An aspartate on one helix of the target, a bacterial DUF3791 domain-containing protein, takes hydrogen bonds from consecutive residues in the starting nanobody's CDR2 loop. All structures and binding changes described here are computed predictions rather than laboratory observations.

Target sequence: MIHCAEKEMDFCIFLIHKLAESWGKSTPEAYKIISDSNILDEYIIPCFDTLHTLGAEYLVEDVTEFVREKGVAL

Starting nanobody: EVQLVESGGGLVQPGGSLTLSCAASGFTIKRSFTAWYRQAPGKKRELVAGVLPFGTIFYMDSVKGRFTISRDNAKNSVYLQMNSLRAEDTAVYYCAAAKLGRGPPDYWGQGTLVTVSS

Here is the predicted structure of the unmutated complex.
């Protein structure tokens, strides 16, 4: 589990809700997919400063592509 | 050593087209944030278009529909196709990149000048 600042946690929560909306899944389901994919540790947290200034729709699209590359059905 | 080298700038008439190229060496652009920025005389450097690490492309409103960014992972290069050029597009264009990490782009090219004039 990677330790992160409060602002990073708030951004991750916001993004998980947006992903759930986009995927047509519940928030717990989206969180499980994100957790199983290691995307928080590999992409979102390390790139937080760059990512949080972009529009949510771009981030949802890029994260969705990452999850699909991992072989996860959505 | 990381390098970004821009090319393709020049003088063009309004309504014309140019293709800018950015060749990267010393790192792999796949899974990197890469972007084009520009700086007009007396203005601050501004973002133009970019490619997110997993391939999502975005454009600033001022260039959307006229500019197309692309990434060729095999050639480790990023391109900016500029169409319907206007006088306000005159600027030095910079290629920039950030590896997966925190902060603004870590790497910048030296820039290539684009001049749009009648």
């Amino acid at each position: 589990m990677i330790h992160c600042a409060e602002k990073e946690m708030d951004f991750c929560i916001f993004l998980i809700h947006k992903l759930a909306e986009s995927w047509g899944k519940s928030t717990p389901e989206a969180y499980k997919i994100i957790s199983d994919s290691n995307i928080l540790d590999e992409y979102i947290i390390p790139c937080f400063d760059t990512l949080h200034t972009l529009g949510a729709e771009y981030l949802v699209e890029d994260v969705t592509e990452f999850v699909r590359e991992k072989g996860v059905a959505l | 050593e990381v390098q970004l080298v821009e090319s393709g700038g020049g003088l063009v008439q309004p309504g014309g087209s140019l293709t800018l190229s950015c060749a990267a060496s010393g790192f792999t652009i796949k899974r990197s944030f890469t972007a084009w920025y520009r700086q007009a005389p007396g203005k601050k450097r501004e973002l133009v278009a970019g490619v997110l690490p997993f391939g999502t492309i975005f454009y600033m409103d001022s260039v959307k529909g006229r500019f197309t960014i692309s990434r060729d992972n095999a050639k480790n290069s990023v391109y900016l196709q500029m169409n319907s050029l206007r006088a306000e597009d005159t600027a030095v264009y910079y290629c920039a990149a950030a590896k997966l990490g925190r902060g603004p782009p870590d790497y910048w090219g030296q820039g290539t000048l684009v001049t749009v004039s009648s």

Residues are numbered sequentially along each chain, not by an antibody scheme. Every replacement is made in the binder, on the incumbent, meaning the best design so far.

## Leucine 52 to lysine

Leu52, in CDR2, rests against target Leu54, Tyr58 and that aspartate, Asp62. The predicted outcome of lysine for engagement of the target is a loss. The variant has no reliable pose; a charge probably suits this largely nonpolar patch poorly, despite the nearby acid.

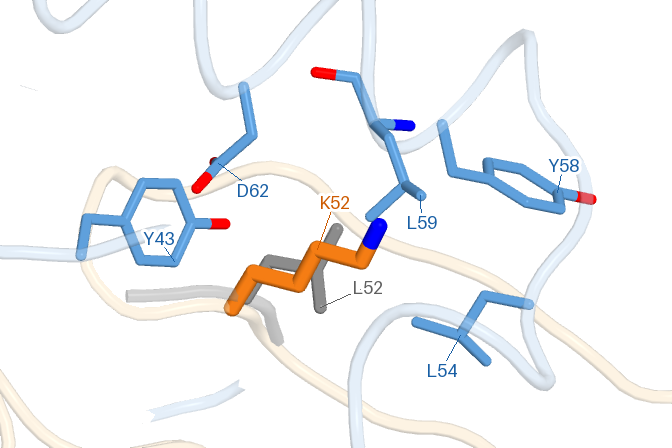
Leucine 52 to lysine on the incumbent's pose near target Leu54, Tyr58 and Asp62, with the old side chain gray, the new one orange and target residues blue. Dashes in these pictures mark polar contacts in a single prediction; a bond that most other predictions lack is treated as absent in the text.

## Leucine 52 to histidine

If we introduce histidine for the same leucine, what we expect is looser binding. Again the binder cannot be placed with confidence. A polar ring may fit against target Leu54 and Tyr58 less well than leucine does.

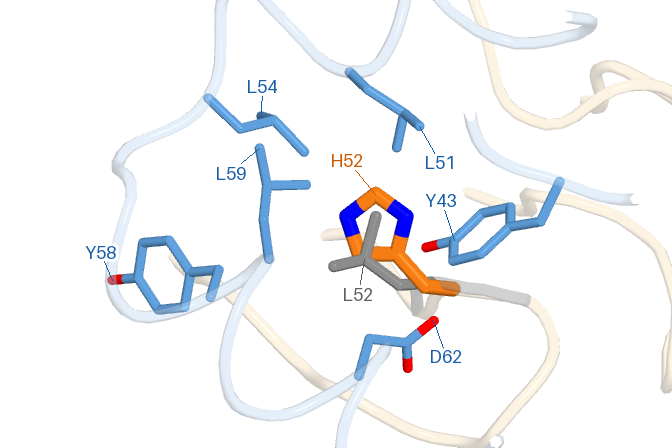
Leucine 52 to histidine on the incumbent's pose, near target Leu54, Tyr58 and Asp62.

## Glycine 103 to methionine

Gly103, in CDR3, only grazes target Asp49 and Thr50. The methionine variant gives roughly equal predicted affinity and is not kept. Met103 lies against target Cys47 and Thr50, but binder Phe33 loses its contact with that threonine, so the changes may cancel.

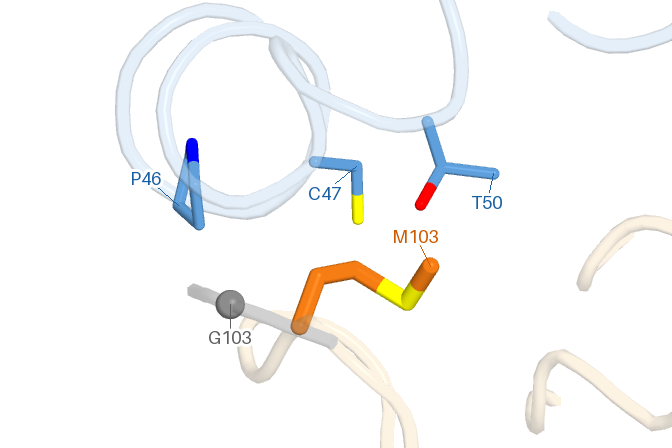
Glycine 103 to methionine, with the old binder laid on the new pose, near target Pro46, Cys47 and Thr50.

## Threonine 56 to glutamine

Thr56, in CDR2, touches target Tyr58, Glu61 and Asp62, and hydrogen-bonds to the aspartate's side chain and backbone. The modelled outcome of glutamine for engagement is a loss. No dependable pose emerges; glutamine is probably too long to reproduce these close bonds.

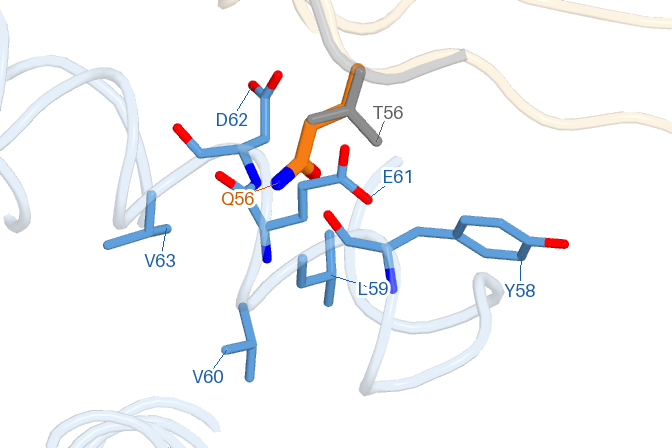
Threonine 56 to glutamine on the incumbent's pose, near target Tyr58, Glu61 and Asp62.

## Isoleucine 57 to methionine

Ile57, in CDR2, just brushes target Tyr58. If we introduce methionine, what we expect is steady binding, and the incumbent stays. Met57 makes the same marginal contact.

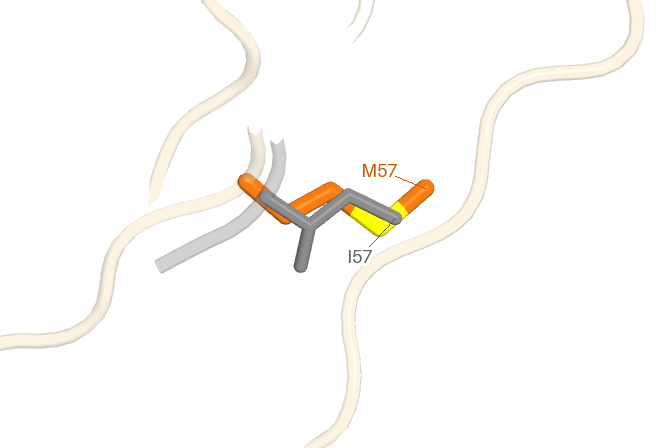
Isoleucine 57 to methionine, with no target residue close enough to draw.

## Phenylalanine 54 to alanine, aspartate 106 to methionine

Phe54, in CDR2, meets target Tyr43, Asp62, Phe66 and Glu69, and its backbone bonds to the aspartate. Asp106, in CDR3, has no lasting target contact. The double variant gives a predicted affinity gain and becomes the incumbent.

Ala54 keeps the backbone bond and touches target Asp62, Glu65 and Phe66, while Met106 still makes no steady contact. The pose shifts: binder Phe33 reaches target Cys47, binder Pro53 meets target Phe66, and framework Tyr37 hydrogen-bonds to target Thr50. Binder Thr56 gives up target Glu61 and its bond to the aspartate's backbone. A smaller residue 54 may let the loop settle differently, but this variant cannot separate the replacements.

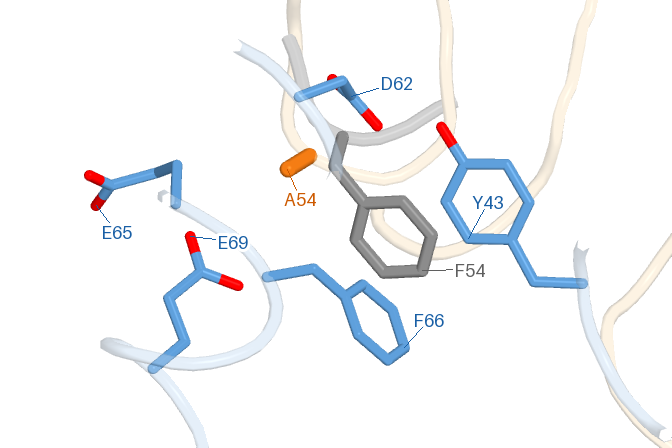
Phenylalanine 54 to alanine, near target Tyr43, Asp62, Glu65, Phe66 and Glu69.

## Leucine 100 to aspartate

Leu100, in CDR3, leans on target Glu42, Tyr43 and Phe66. The predicted outcome of aspartate for engagement is a large loss, with no trustworthy pose. It likely removes nonpolar cover from the aromatic rings while bringing negative charge to an acidic surface.

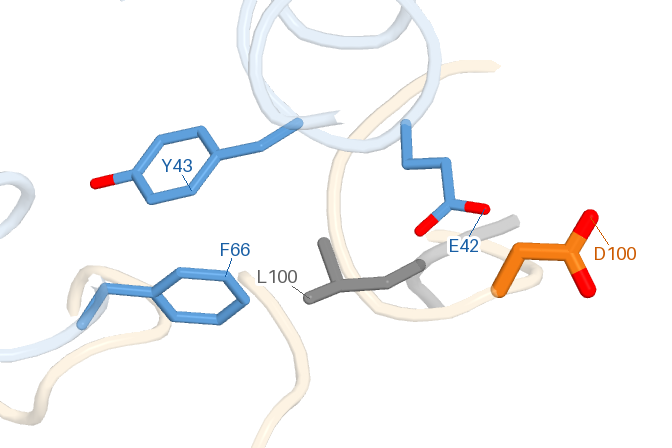
Leucine 100 to aspartate on the incumbent's pose, near target Glu42, Tyr43 and Phe66.

## Alanine 54 to glutamine

Ala54 sits against target Asp62, Glu65 and Phe66. If we introduce glutamine, what we expect is much looser binding. The pose becomes uncertain, perhaps because the shifted loop has little room for a longer side chain.

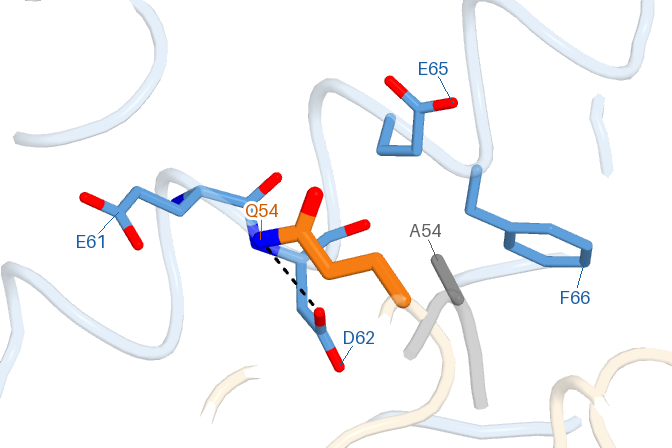
Alanine 54 to glutamine, near target Glu61, Asp62, Glu65 and Phe66.

## Phenylalanine 58 to serine

Phe58, in CDR2, covers target Leu54 and Tyr58. The serine variant gives a large predicted affinity loss and no reliable placement. Serine is presumably too small and polar to stand in for the ring.

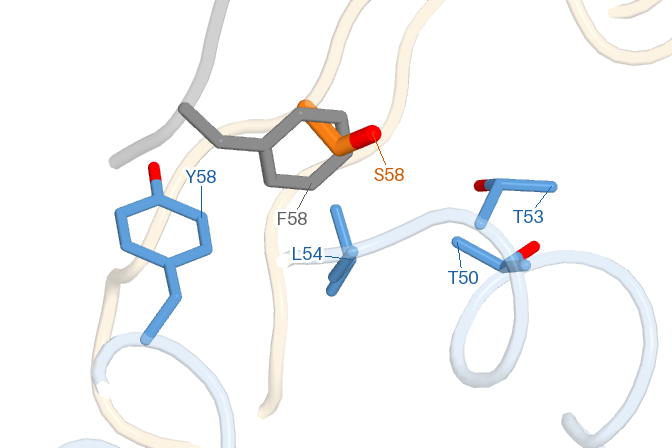
Phenylalanine 58 to serine, near target Thr50, Thr53, Leu54 and Tyr58.

## Alanine 98 to glutamine

Ala98, in CDR3, scarcely reaches target Cys47. The computed outcome of glutamine for engagement is an improvement, and it is carried forward.

Gln98 only skims target Pro46, Cys47 and Thr50. Binder Arg31 gains target Phe66, and binder Thr56 recovers target Glu61 and the bond to the backbone of target Asp62. Binder Phe33 and Tyr37 lose target Cys47 and Thr50, respectively. The benefit may be indirect; the contacts do not clearly explain it.

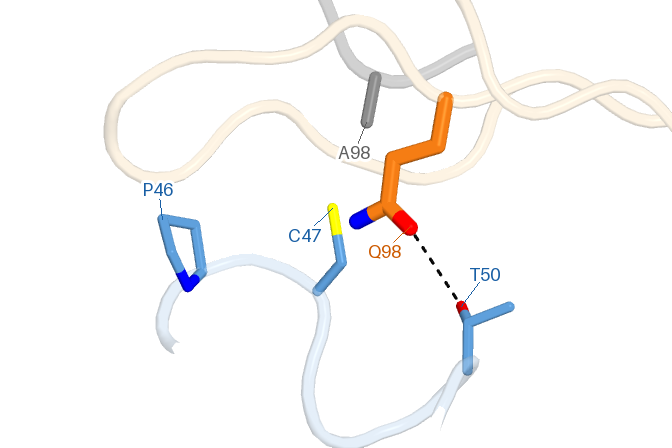
Alanine 98 to glutamine, near target Pro46, Cys47 and Thr50.

## Alanine 54 to phenylalanine

Ala54 still adjoins target Asp62, Glu65 and Phe66. If we reintroduce phenylalanine, what we expect is looser binding. The ring adds target Tyr43, but binder Arg31 and Leu100 both lose target Phe66. Bulk here seems to cost contacts elsewhere, which suggests that alanine contributes to the double variant's gain.

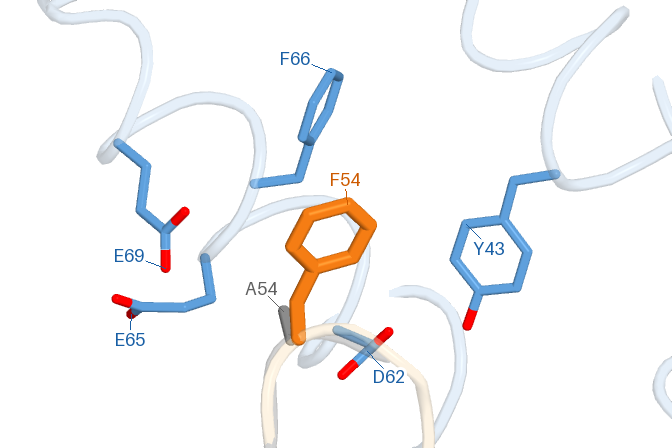
Alanine 54 to phenylalanine, near target Tyr43, Asp62, Glu65 and Phe66.

## Threonine 56 to serine

Thr56 touches target Tyr58 and Glu61 while bonding to target Asp62. The serine variant gives a predicted affinity loss. Ser56 still hydrogen-bonds to the aspartate, but loses the bond to its backbone and both other neighbours. Threonine's methyl group probably supplies packing and orients the hydroxyl.

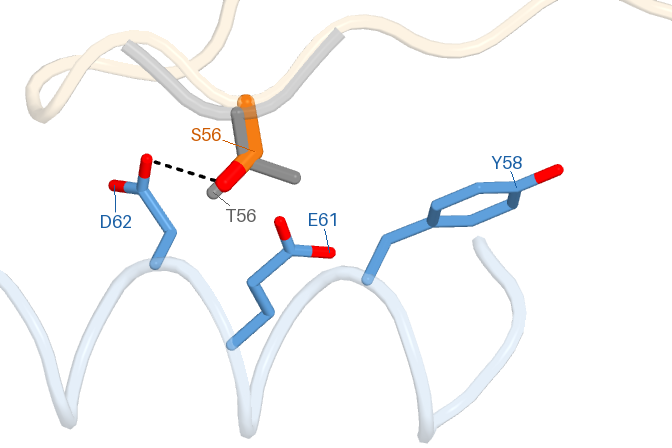
Threonine 56 to serine, near target Tyr58, Glu61 and Asp62.

## Isoleucine 57 to valine

Ile57 has only glancing contact with target Tyr58. The predicted outcome of valine for engagement is essentially no change, so the incumbent stands. Val57 is equally peripheral, and binder Arg31 comes near the like-charged target Lys70 without evident cost.

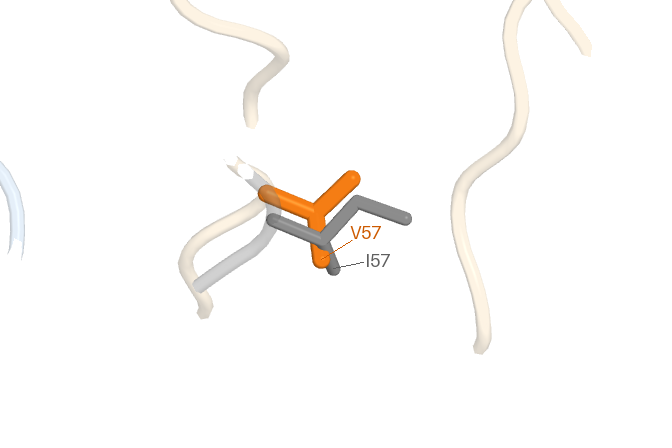
Isoleucine 57 to valine, with no target residue near enough to show.

## Alanine 54 to histidine

Ala54 lies beside target Asp62, Glu65 and Phe66. If we introduce histidine, what we expect is far looser binding, with no settled pose. Glutamine, phenylalanine and histidine all trail alanine, which points to limited space, and polarity may add to the penalty.

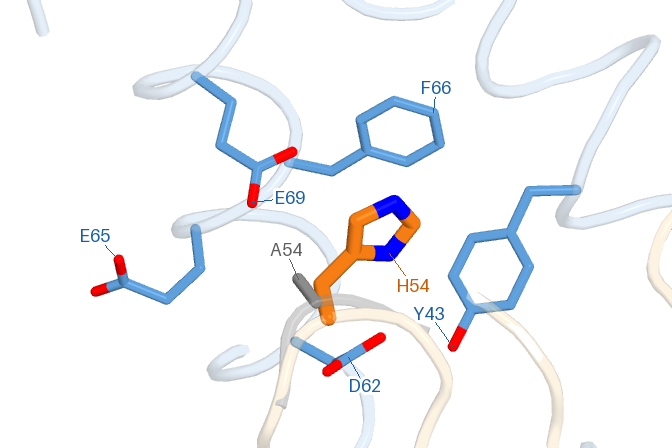
Alanine 54 to histidine, near target Tyr43, Asp62, Glu65 and Phe66.

## Phenylalanine 33 to leucine

Phe33, in CDR1, rests on target Thr50. The leucine variant gives a predicted affinity gain and takes over as incumbent. Leu33 touches both target Cys47 and Thr50, and binder Gln98 now hydrogen-bonds to the backbone of target Pro46. The smaller side chain may let both binder residues seat better.

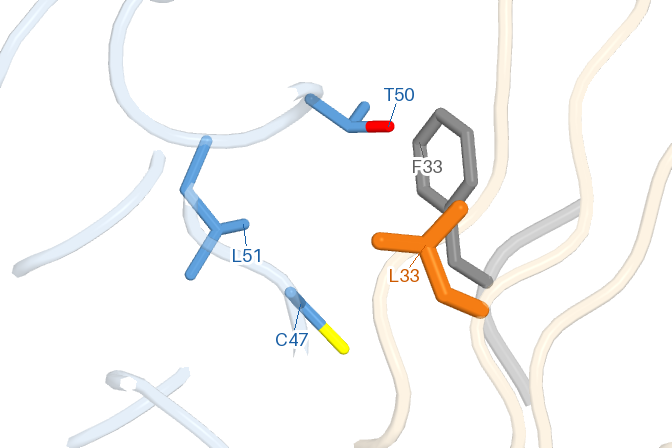
Phenylalanine 33 to leucine, near target Cys47, Thr50 and Leu51.

## Glutamine 98 to leucine

Gln98 bonds to the backbone of target Pro46 and contacts target Cys47. The modelled outcome of leucine for engagement is a large loss. Leu98 touches both residues but cannot form the hydrogen bond, which is the likely cause.

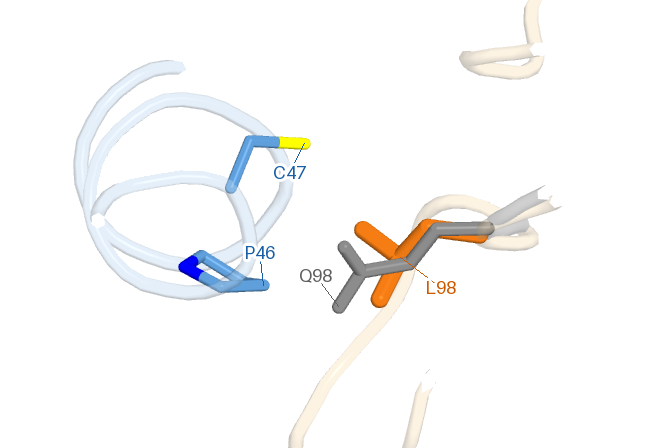
Glutamine 98 to leucine, near target Pro46 and Cys47.

## Leucine 52 to asparagine

Leu52 remains against target Leu54, Tyr58 and Asp62. If we introduce asparagine, what we expect is much looser binding. No convincing pose results. Since asparagine is close to leucine in size, its polarity is the more likely problem.

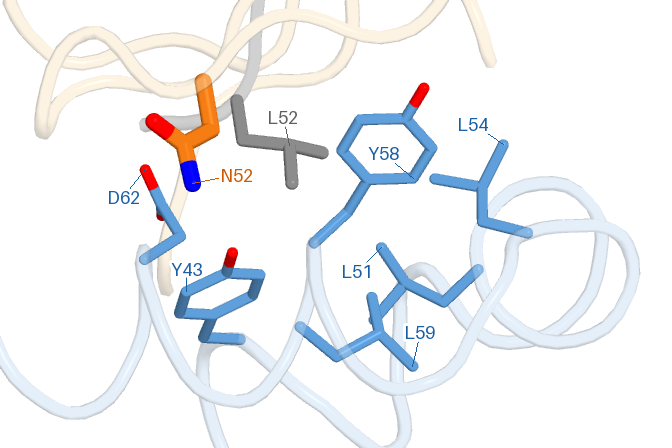
Leucine 52 to asparagine on the incumbent's pose, near target Leu54, Tyr58 and Asp62.

## Isoleucine 57 to leucine

Ile57 hardly meets target Tyr58. The leucine variant gives near parity in predicted affinity and is not adopted. Leu57 is just as marginal, which probably explains the tolerance.

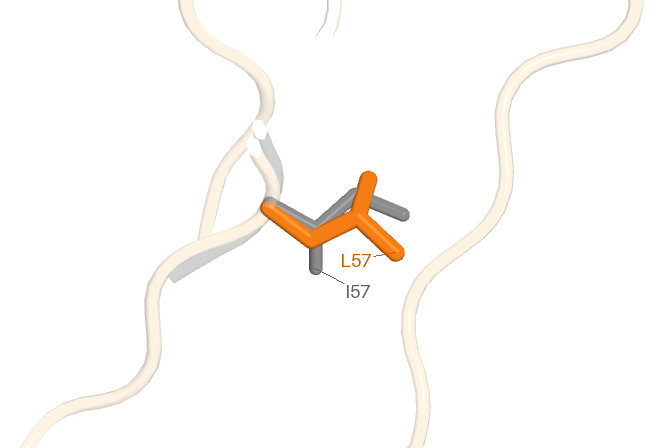
Isoleucine 57 to leucine, with no target residue within drawing range.

## The resulting design

The best design carries phenylalanine 33 to leucine, phenylalanine 54 to alanine, alanine 98 to glutamine and aspartate 106 to methionine. It is predicted to bind far better than the start, with a confidently modelled interface.

Final nanobody: EVQLVESGGGLVQPGGSLTLSCAASGFTIKRSLTAWYRQAPGKKRELVAGVLPAGTIFYMDSVKGRFTISRDNAKNSVYLQMNSLRAEDTAVYYCAAQKLGRGPPMYWGQGTLVTVSS

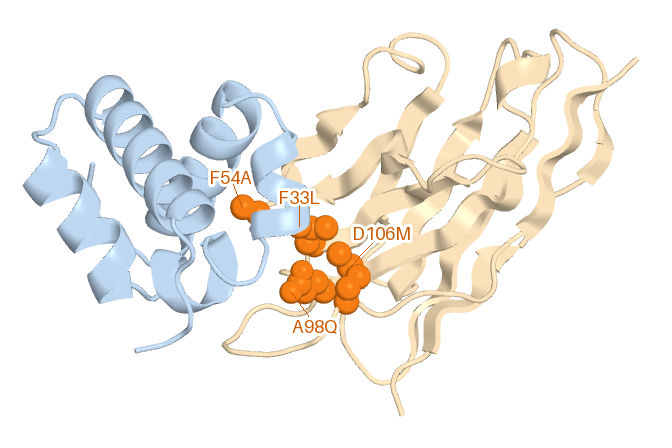
The final complex, with the target pale blue, the binder pale orange and side chains that differ from the start as orange spheres.

## What this target wants

The predictions favor a CDR2 that holds target Asp62 through the backbone of binder residues 54 to 56 and a threonine at 56. They favor nonpolar cover on either side: binder Leu52 and Phe58 over target Leu54 and Tyr58, and binder Leu100 over target Tyr43 and Phe66. In the binder, a small alanine suits position 54, leucine suits 33, and glutamine at 98 supplies a hydrogen bond to the backbone of target Pro46.

The final model also has salt bridges from binder Arg31 and Arg102 to target Glu69 and Asp41, and hydrogen bonds from binder Tyr37 and Gly101 to target Thr50 and Glu42, respectively. No variant tests these, or Met106 alone. Binder position 57 tolerates the nonpolar replacements tried, and methionine at 103 brings no net benefit.

The predictions disfavor polar or charged replacements at binder positions 52, 58 and 100, bulk at 54, lengthening or trimming Thr56, and removing the hydrogen-bond donor at 98.